Biochemist: A tyrosine on one of the target's strands sits in the middle of this site. The target is a Bacillota protein containing a Phage-Barnase-EndoU-ColicinE5/D-RelE like nuclease 2 domain, and the binder is a 91-residue minibinder.

The target sequence is: MFIPKRNDNNRPYLWVTKNPLDTEVALTVETYESHIIGDHQNDLSRELVLPYVKGVIEQPRFIYCDKDYEKNKRVRYTDQVYLEQFGKIQNLVIIVDTDRYPNEIVTWMVKSNTKQEIIKGKGGLIYDSRAKDNK

The starting binder is: SPGGPPTPEDRAEARIIARLHDRFERRVRESGKADMGLLKEIIERLLHQLGPEYEENLEQVYREARSGEMPPYGVVRILRAMLEQLQREVQ

Folding the sequences together gives this model.
């Protein structure tokens, strides 16, 4: 972790890390408690992918503009992860607001079938792990 | 191995796969590239140990690593998760 857990004047972080563009991204305690645990207790996939979230922020396959990009400069980080509980490779999509420093994770989703279509349909690609010239 | 309680041979095979995975990850870290020979061996051993229901997942990993669609760090993460599953199953 680049920045240790702060004594928080506003928002305590569970962790802060850096994406491949050297931009800081944080998971706040509030996001974890309200959106990962609190609002989605019947959706085990969100909890099951928690160990992969930091790694996908640090080394995503793609970062692209969300459809709500004009609000909060929202983006999506994505990569594939394996979930033993499903016996299958799944698509992890992490929603991040980039209008603040550090950027803040809003939520994440686990999807089984949309990776190729997400890439084709977004148009606003920010980072491609396959590319040499993302900067 | 399917069909019974784990054996000492199953645990030994899991340790071999773990060492191959460590070497694979190290080469990714050092070179930025997936060593496709190591990858193939890890996948074949994992498939043998985990069983045929994992063939589609493992073929996807191999195919996408070879084509470059899956970044090498993504390959490391997926294989680690499958190895951890195997390690739990053979304890």
């Amino acid at each position: 972790m680049f920045i240790p857990k702060r004594n928080d004047n506003n928002r305590p972080y569970l962790w802060v890390t850096k994406n491949p563009l050297d931009t800081e991204v944080a998971l706040t305690v509030e996001t974890y408690e309200s959106h990962i645990i609190g609002d989605h207790q019947n959706d085990l996939s969100r909890e099951l992918v928690l160990p992969y979230v930091k790694g996908v922020i640090e080394q995503p396959r793609f970062i692209y503009c969300d459809k709500d990009y004009e609000k909060n400069k929202r983006v999506r980080y994505t990569d594939q992860v394996y979930l033993e509980q499903f016996g299958k490779i799944q698509n992890l999509v992490i929603i991040v607001d980039t209008d603040r420093y550090p950027n803040e994770i809003v939520t994440w989703m686990v999807k089984s079938n949309t990776k190729q279509e997400i890439i084709k349909g977004k148009g606003g690609l920010i980072y491609d792990s396959r590319a040499k010239d993302n900067k | 191995s399917p069909g019974g309680p784990p054996t000492p041979e199953d645990r030994a095979e899991a340790r071999i796969i773990a060492r191959l995975h460590d070497r694979f990850e190290r080469r990714v870290r050092e070179s930025g590239k997936a060593d496709m020979g190591l990858l193939k061996e890890i996948i074949e051993r994992l498939l043998h140990q985990l069983g045929p229901e994992y063939e589609e997942n493992l073929e996807q990993v191999y195919r996408e690593a070879r084509s470059g669609e899956m970044p090498p760090y993504g390959v490391v993460r997926i294989l680690r998760a499958m190895l951890e599953q195997l390690q739990r199953e053979v304890q």

Structural biologist: That tyrosine is the target's Y82. The binder meets it with helix 4, while helix 3 and the loop between them reach neighbouring parts of the surface. Every structure and binding change here is computed by a model, not measured.

Biochemist: Is complex formation favoured or disfavoured by M70A/R77K in the binder?

Structural biologist: Strongly disfavoured, in the prediction. The binder's M70, in the loop, only grazes the target's R61 and Q80. Its R77, on helix 4, lies against the target's V56, hydrogen bonds to the backbone of Q59 and forms a salt bridge with D79. The mutant has no reliable binding mode. Lysine keeps the charge but may be unable to bridge those partners as arginine does, though either mutation could be responsible.

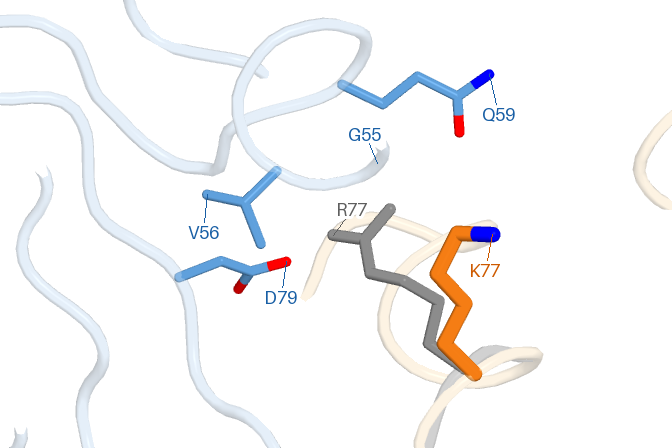
R77K overlaid on the earlier pose, with the old side chain gray, the new one orange and the target's G55, V56, Q59 and D79 blue. The close-ups each come from a single predicted structure, whose polar contacts are dashed; the text follows the consensus of the predictions, so the two can differ.

Biochemist: With I78R, would the binder hold on more firmly?

Structural biologist: No, far less firmly, the model suggests. The binder's I78, on helix 4, nestles against the target's Q80, V81 and I89. With arginine, the model cannot place the binder confidently. A long, charged side chain probably suits that largely nonpolar patch poorly.

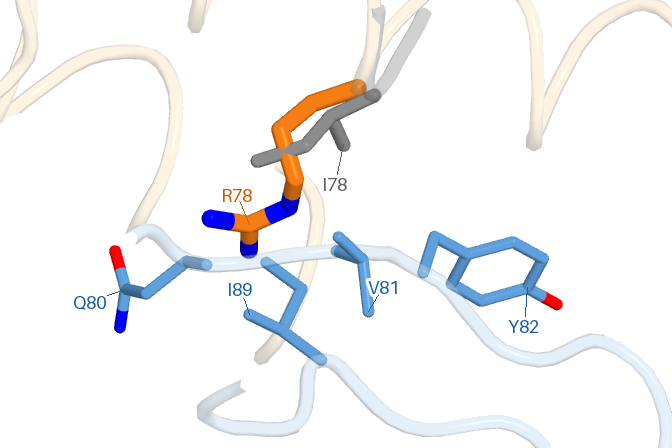
I78R overlaid on the earlier pose, beside the target's Q80, V81, Y82 and I89.

Biochemist: Does Y54S/R88L improve or worsen binding?

Structural biologist: Neither; it looks neutral in the prediction. On helix 3, serine gives up Y54's light contact with the target's Y82. On helix 4, leucine loses R88's salt bridge and merely brushes the target's E84. Meanwhile the binder's E56 pairs with the target's K88, its Q60 hydrogen bonds to Q80, and its E89 no longer sits near the like-charged E84. Gains may offset losses, and the starting design stays.

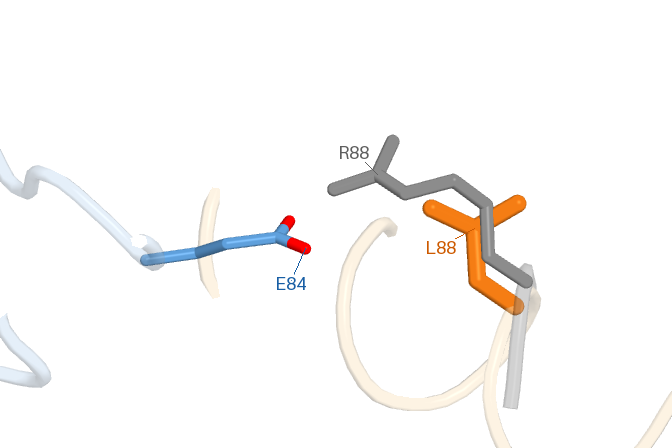
R88L beside the target's E84.

Biochemist: Does Y73F favour complex formation?

Structural biologist: Predicted formation is essentially unaffected. Either ring at this helix 4 position rests on the target's Q59, so the hydroxyl seems dispensable. The mutation isn't carried forward.

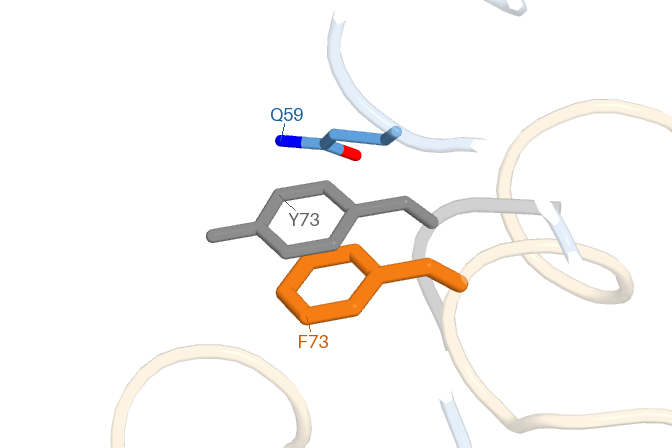
Y73F beside the target's Q59.

Biochemist: Would G68I/R77Q give a firmer hold?

Structural biologist: No, a much weaker one is expected, with no dependable pose. The binder's G68 is a loop residue just within reach of the target's R130, and isoleucine could restrict its backbone. Glutamine at 77 is shorter than arginine and has no charge to pair with the target's D79. The two effects can't be separated.

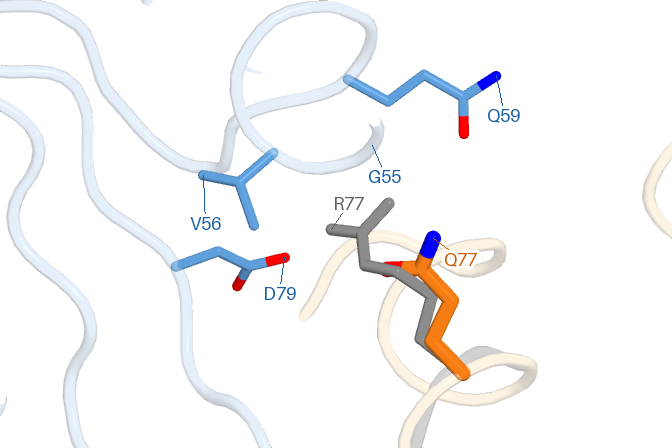
R77Q overlaid on the earlier pose, near the target's G55, V56, Q59 and D79.

Biochemist: Can you tell me whether R77L/M82L improves or worsens binding?

Structural biologist: It worsens predicted binding greatly, and the model settles on no clear complex. Leucine at 77 can supply neither the hydrogen bond to the target's Q59 nor the salt bridge to D79. The binder's M82, on helix 4, lies against the target's Y82, where a branched leucine may fit differently. All three candidates lacking R77 fare badly, which points to the arginine, but each carries a second mutation.

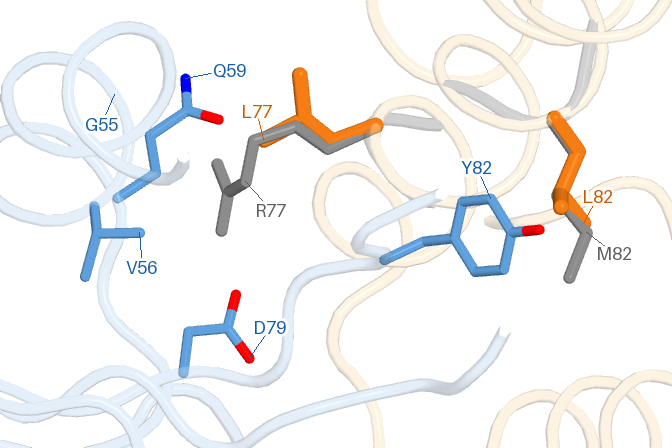
R77L/M82L overlaid on the earlier pose, with the target's G55, V56, Q59, D79 and Y82.

Biochemist: Is the complex favoured or disfavoured by A81E?

Structural biologist: Heavily disfavoured, by the model's estimate. The binder's A81 puts its methyl group from helix 4 against the target's Y82. Glutamate brings both bulk and charge to that close contact, which may be why no trustworthy pose emerges.

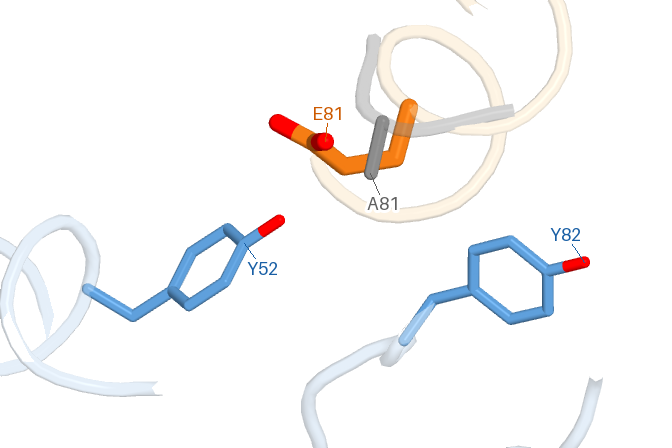
A81E near the target's Y52 and Y82.

Biochemist: Would the binder grip more firmly with A81F?

Structural biologist: No, its predicted grip is far weaker. Phenylalanine might in principle stack on the target's Y82, yet the binder's placement again becomes uncertain. Since a charged and a nonpolar replacement both do so badly, I infer that space is the constraint.

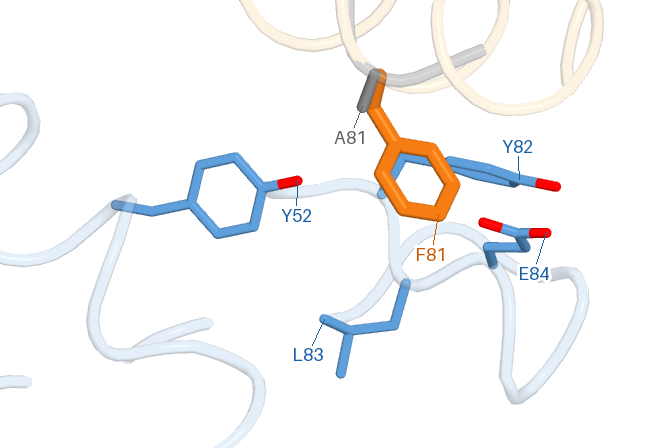
A81F overlaid on the earlier pose, among the target's Y52, Y82, L83 and E84.

Biochemist: Can you tell me whether M82W improves or worsens binding to the target?

Structural biologist: It worsens it sharply, as modelled. The binder's flexible M82 can mould itself to the target's Y82, whereas tryptophan is broad and rigid. No convincing pose remains, plausibly because the ring doesn't fit.

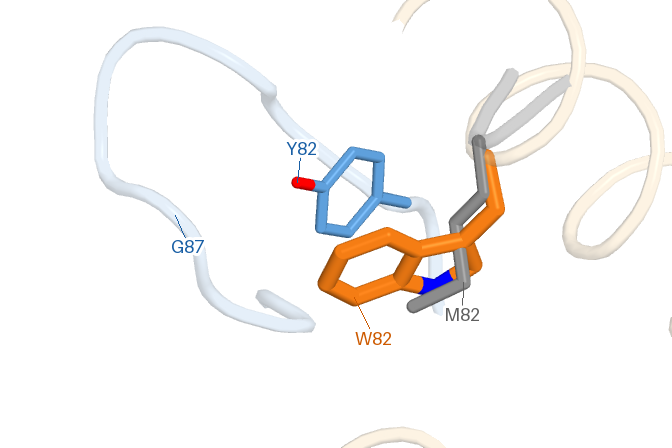
M82W overlaid on the earlier pose, by the target's Y82 and G87.

Biochemist: How does E64D affect complex formation?

Structural biologist: Hardly at all, in the prediction. The binder's E64, on helix 3, forms a salt bridge with the target's R61, while the shorter aspartate keeps no lasting contact. However, the binder's E69 now pairs with R61, and its G68 backbone hydrogen bonds to the target's R130. The loop seems to compensate, and the starting design remains the best design so far.

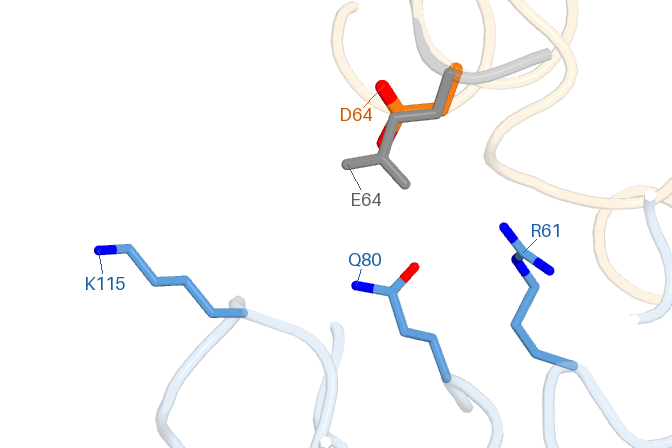
E64D with the target's R61, Q80 and K115.

Biochemist: Would G3N/E55A make the binder hold more firmly?

Structural biologist: Yes, more firmly, the model predicts. Position 3 is in the binder's N-terminal loop and 55 is on helix 3. Neither touches the target consistently before or after, so the contacts don't explain the gain, and neither mutation can take the credit alone. Both are kept in the best design so far.

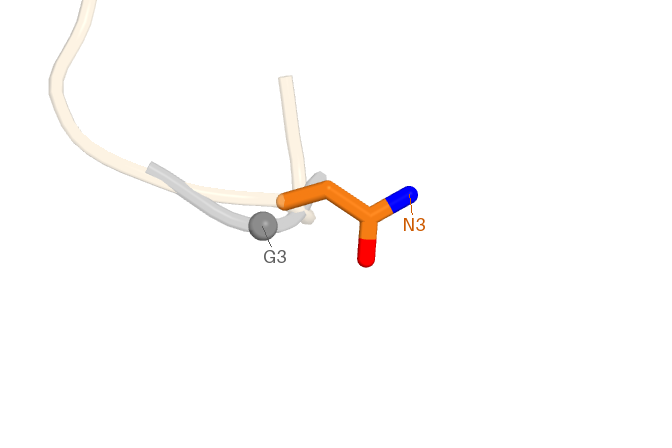
G3N, with no target residue close enough to be drawn.

Biochemist: On that background, does Y54H improve or worsen binding?

Structural biologist: It improves predicted binding. The binder's Y54 only skims the target's Y82 and G87, whereas histidine hydrogen bonds to Y82. The smaller ring may put a polar atom at a better distance. The binder's R77 also gains packing on the target's V56 relative to the preceding design. Y54H joins the best design so far.

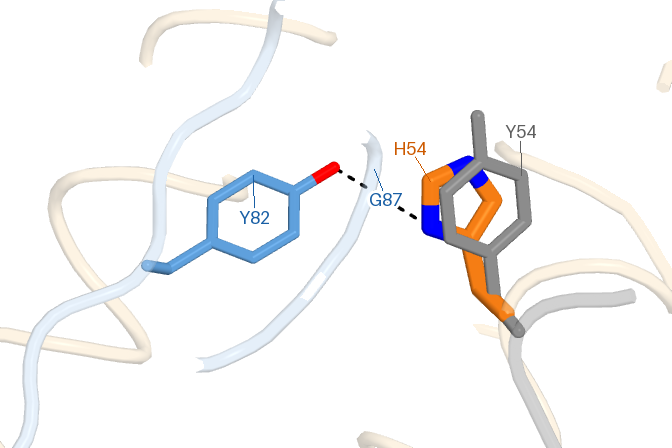
Y54H next to the target's Y82 and G87.

Biochemist: Is complex formation favoured by adding P71N?

Structural biologist: Favoured, according to the model. The binder's P71, in the loop, leans on the target's R61 and S129, but its side chain cannot hydrogen bond. Asparagine bonds to the target's D79 and the backbone of Q59 and P60, while packing against R61 and D79. Those polar partners probably explain why an amide suits the spot.

Elsewhere, the binder's E64 trades its salt bridge with R61 for a hydrogen bond to Q80, its G68 backbone bonds to R130, and its I78 gains contact with Y82. P71N is carried forward.

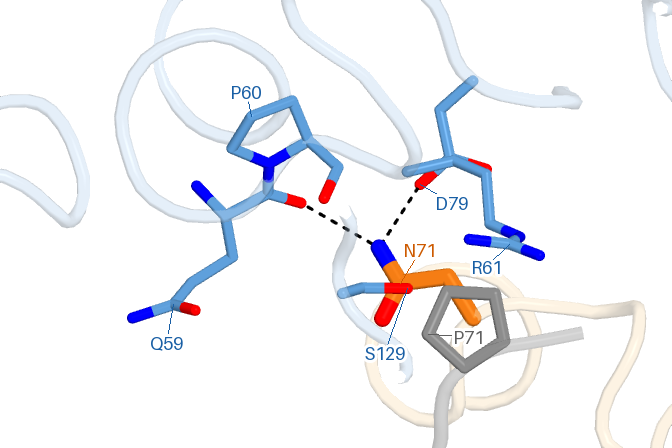
P71N among the target's Q59, P60, R61, D79 and S129.

Biochemist: Would the hold be firmer with R88A added?

Structural biologist: No, about as firm as before, in the prediction. Alanine loses the salt bridge to the target's E84 and makes no stable contact of its own. Together with the candidate carrying R88L, this suggests the pair contributes little, as is common for exposed salt bridges. R88 stays.

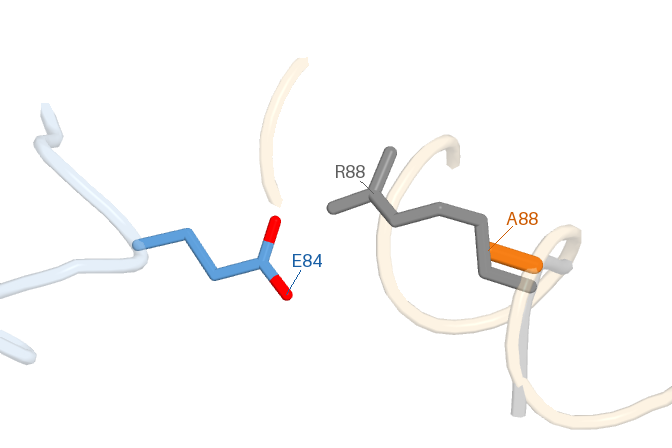
R88A near the target's E84.

Biochemist: Does I78Y improve or worsen binding?

Structural biologist: It worsens the computed binding. In the best design so far, I78 contacts the target's Q80, V81, Y82 and I89. Tyrosine keeps only Y82 and I89, and the binder's A81 also comes away from Y82. The larger ring may prop helix 4 off the surface, so isoleucine stays.

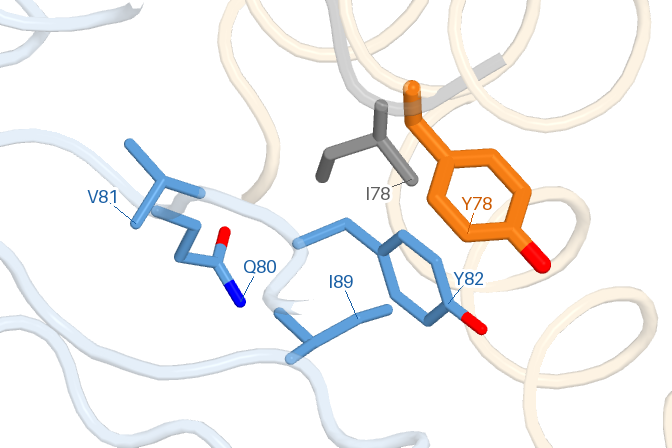
I78Y with the target's Q80, V81, Y82 and I89.

Biochemist: Is the complex favoured or disfavoured by I78W?

Structural biologist: Strongly disfavoured, the model indicates. Isoleucine's snug packing gives way to no credible pose. Arginine, tyrosine and tryptophan are all larger than isoleucine and all do worse, so the patch appears to want a compact side chain.

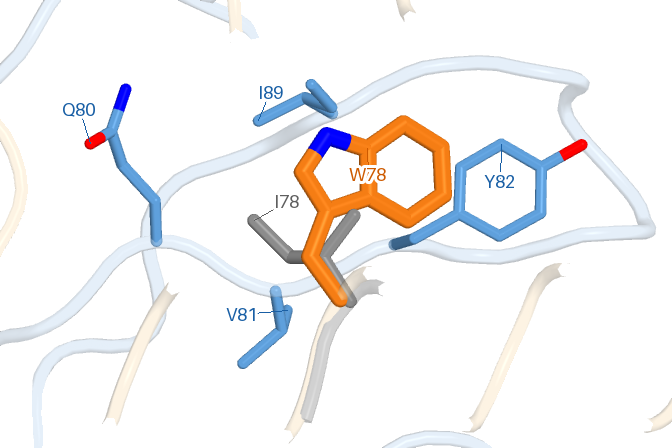
I78W overlaid on the earlier pose, against the target's Q80, V81, Y82 and I89.

Biochemist: Which design is best overall?

Structural biologist: The one carrying G3N/Y54H/E55A/P71N. Its predicted binding is far better than the starting design's, and its interface is modelled with confidence.

Its sequence is: SPNGPPTPEDRAEARIIARLHDRFERRVRESGKADMGLLKEIIERLLHQLGPEHAENLEQVYREARSGEMNPYGVVRILRAMLEQLQREVQ

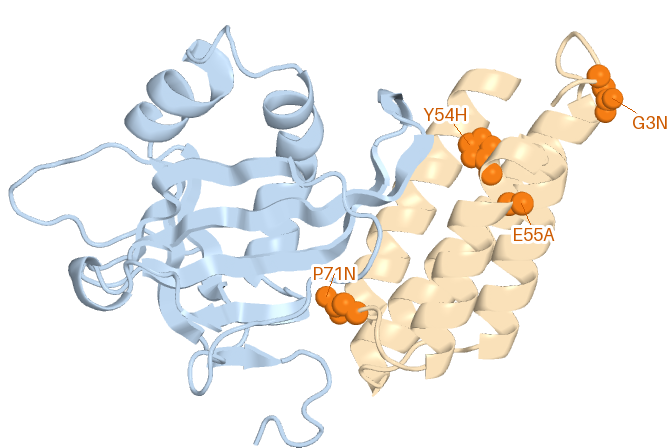
The final complex, with the target pale blue, the binder pale orange and side chains that differ from the start as orange spheres.

Biochemist: So what does this target want from a binder?

Structural biologist: The predictions favour close packing of helix 4 around the target's Y82: a compact hydrophobe at binder position 78, tiny alanine at 81 and flexible methionine at 82. Arginine at 77 also looks important, pairing with the target's D79 and bonding to the target's backbone, although no candidate changes it alone.

They also favour well-placed polar groups. Asparagine at binder position 71 engages the target's D79 and nearby backbone. Histidine at 54 helps too, though its bond to Y82 is not evident in the final model. The binder's N57 and Q85 bond to the target's G87 backbone and Y82, but are untested. G3N/E55A helps for no visible reason.

The salt bridges from binder positions 64 and 88 and the hydroxyl at 73 appear expendable. What the predictions disfavour is replacing R77, or crowding positions 78, 81 and 82 with bulkier side chains, whether aromatic or charged.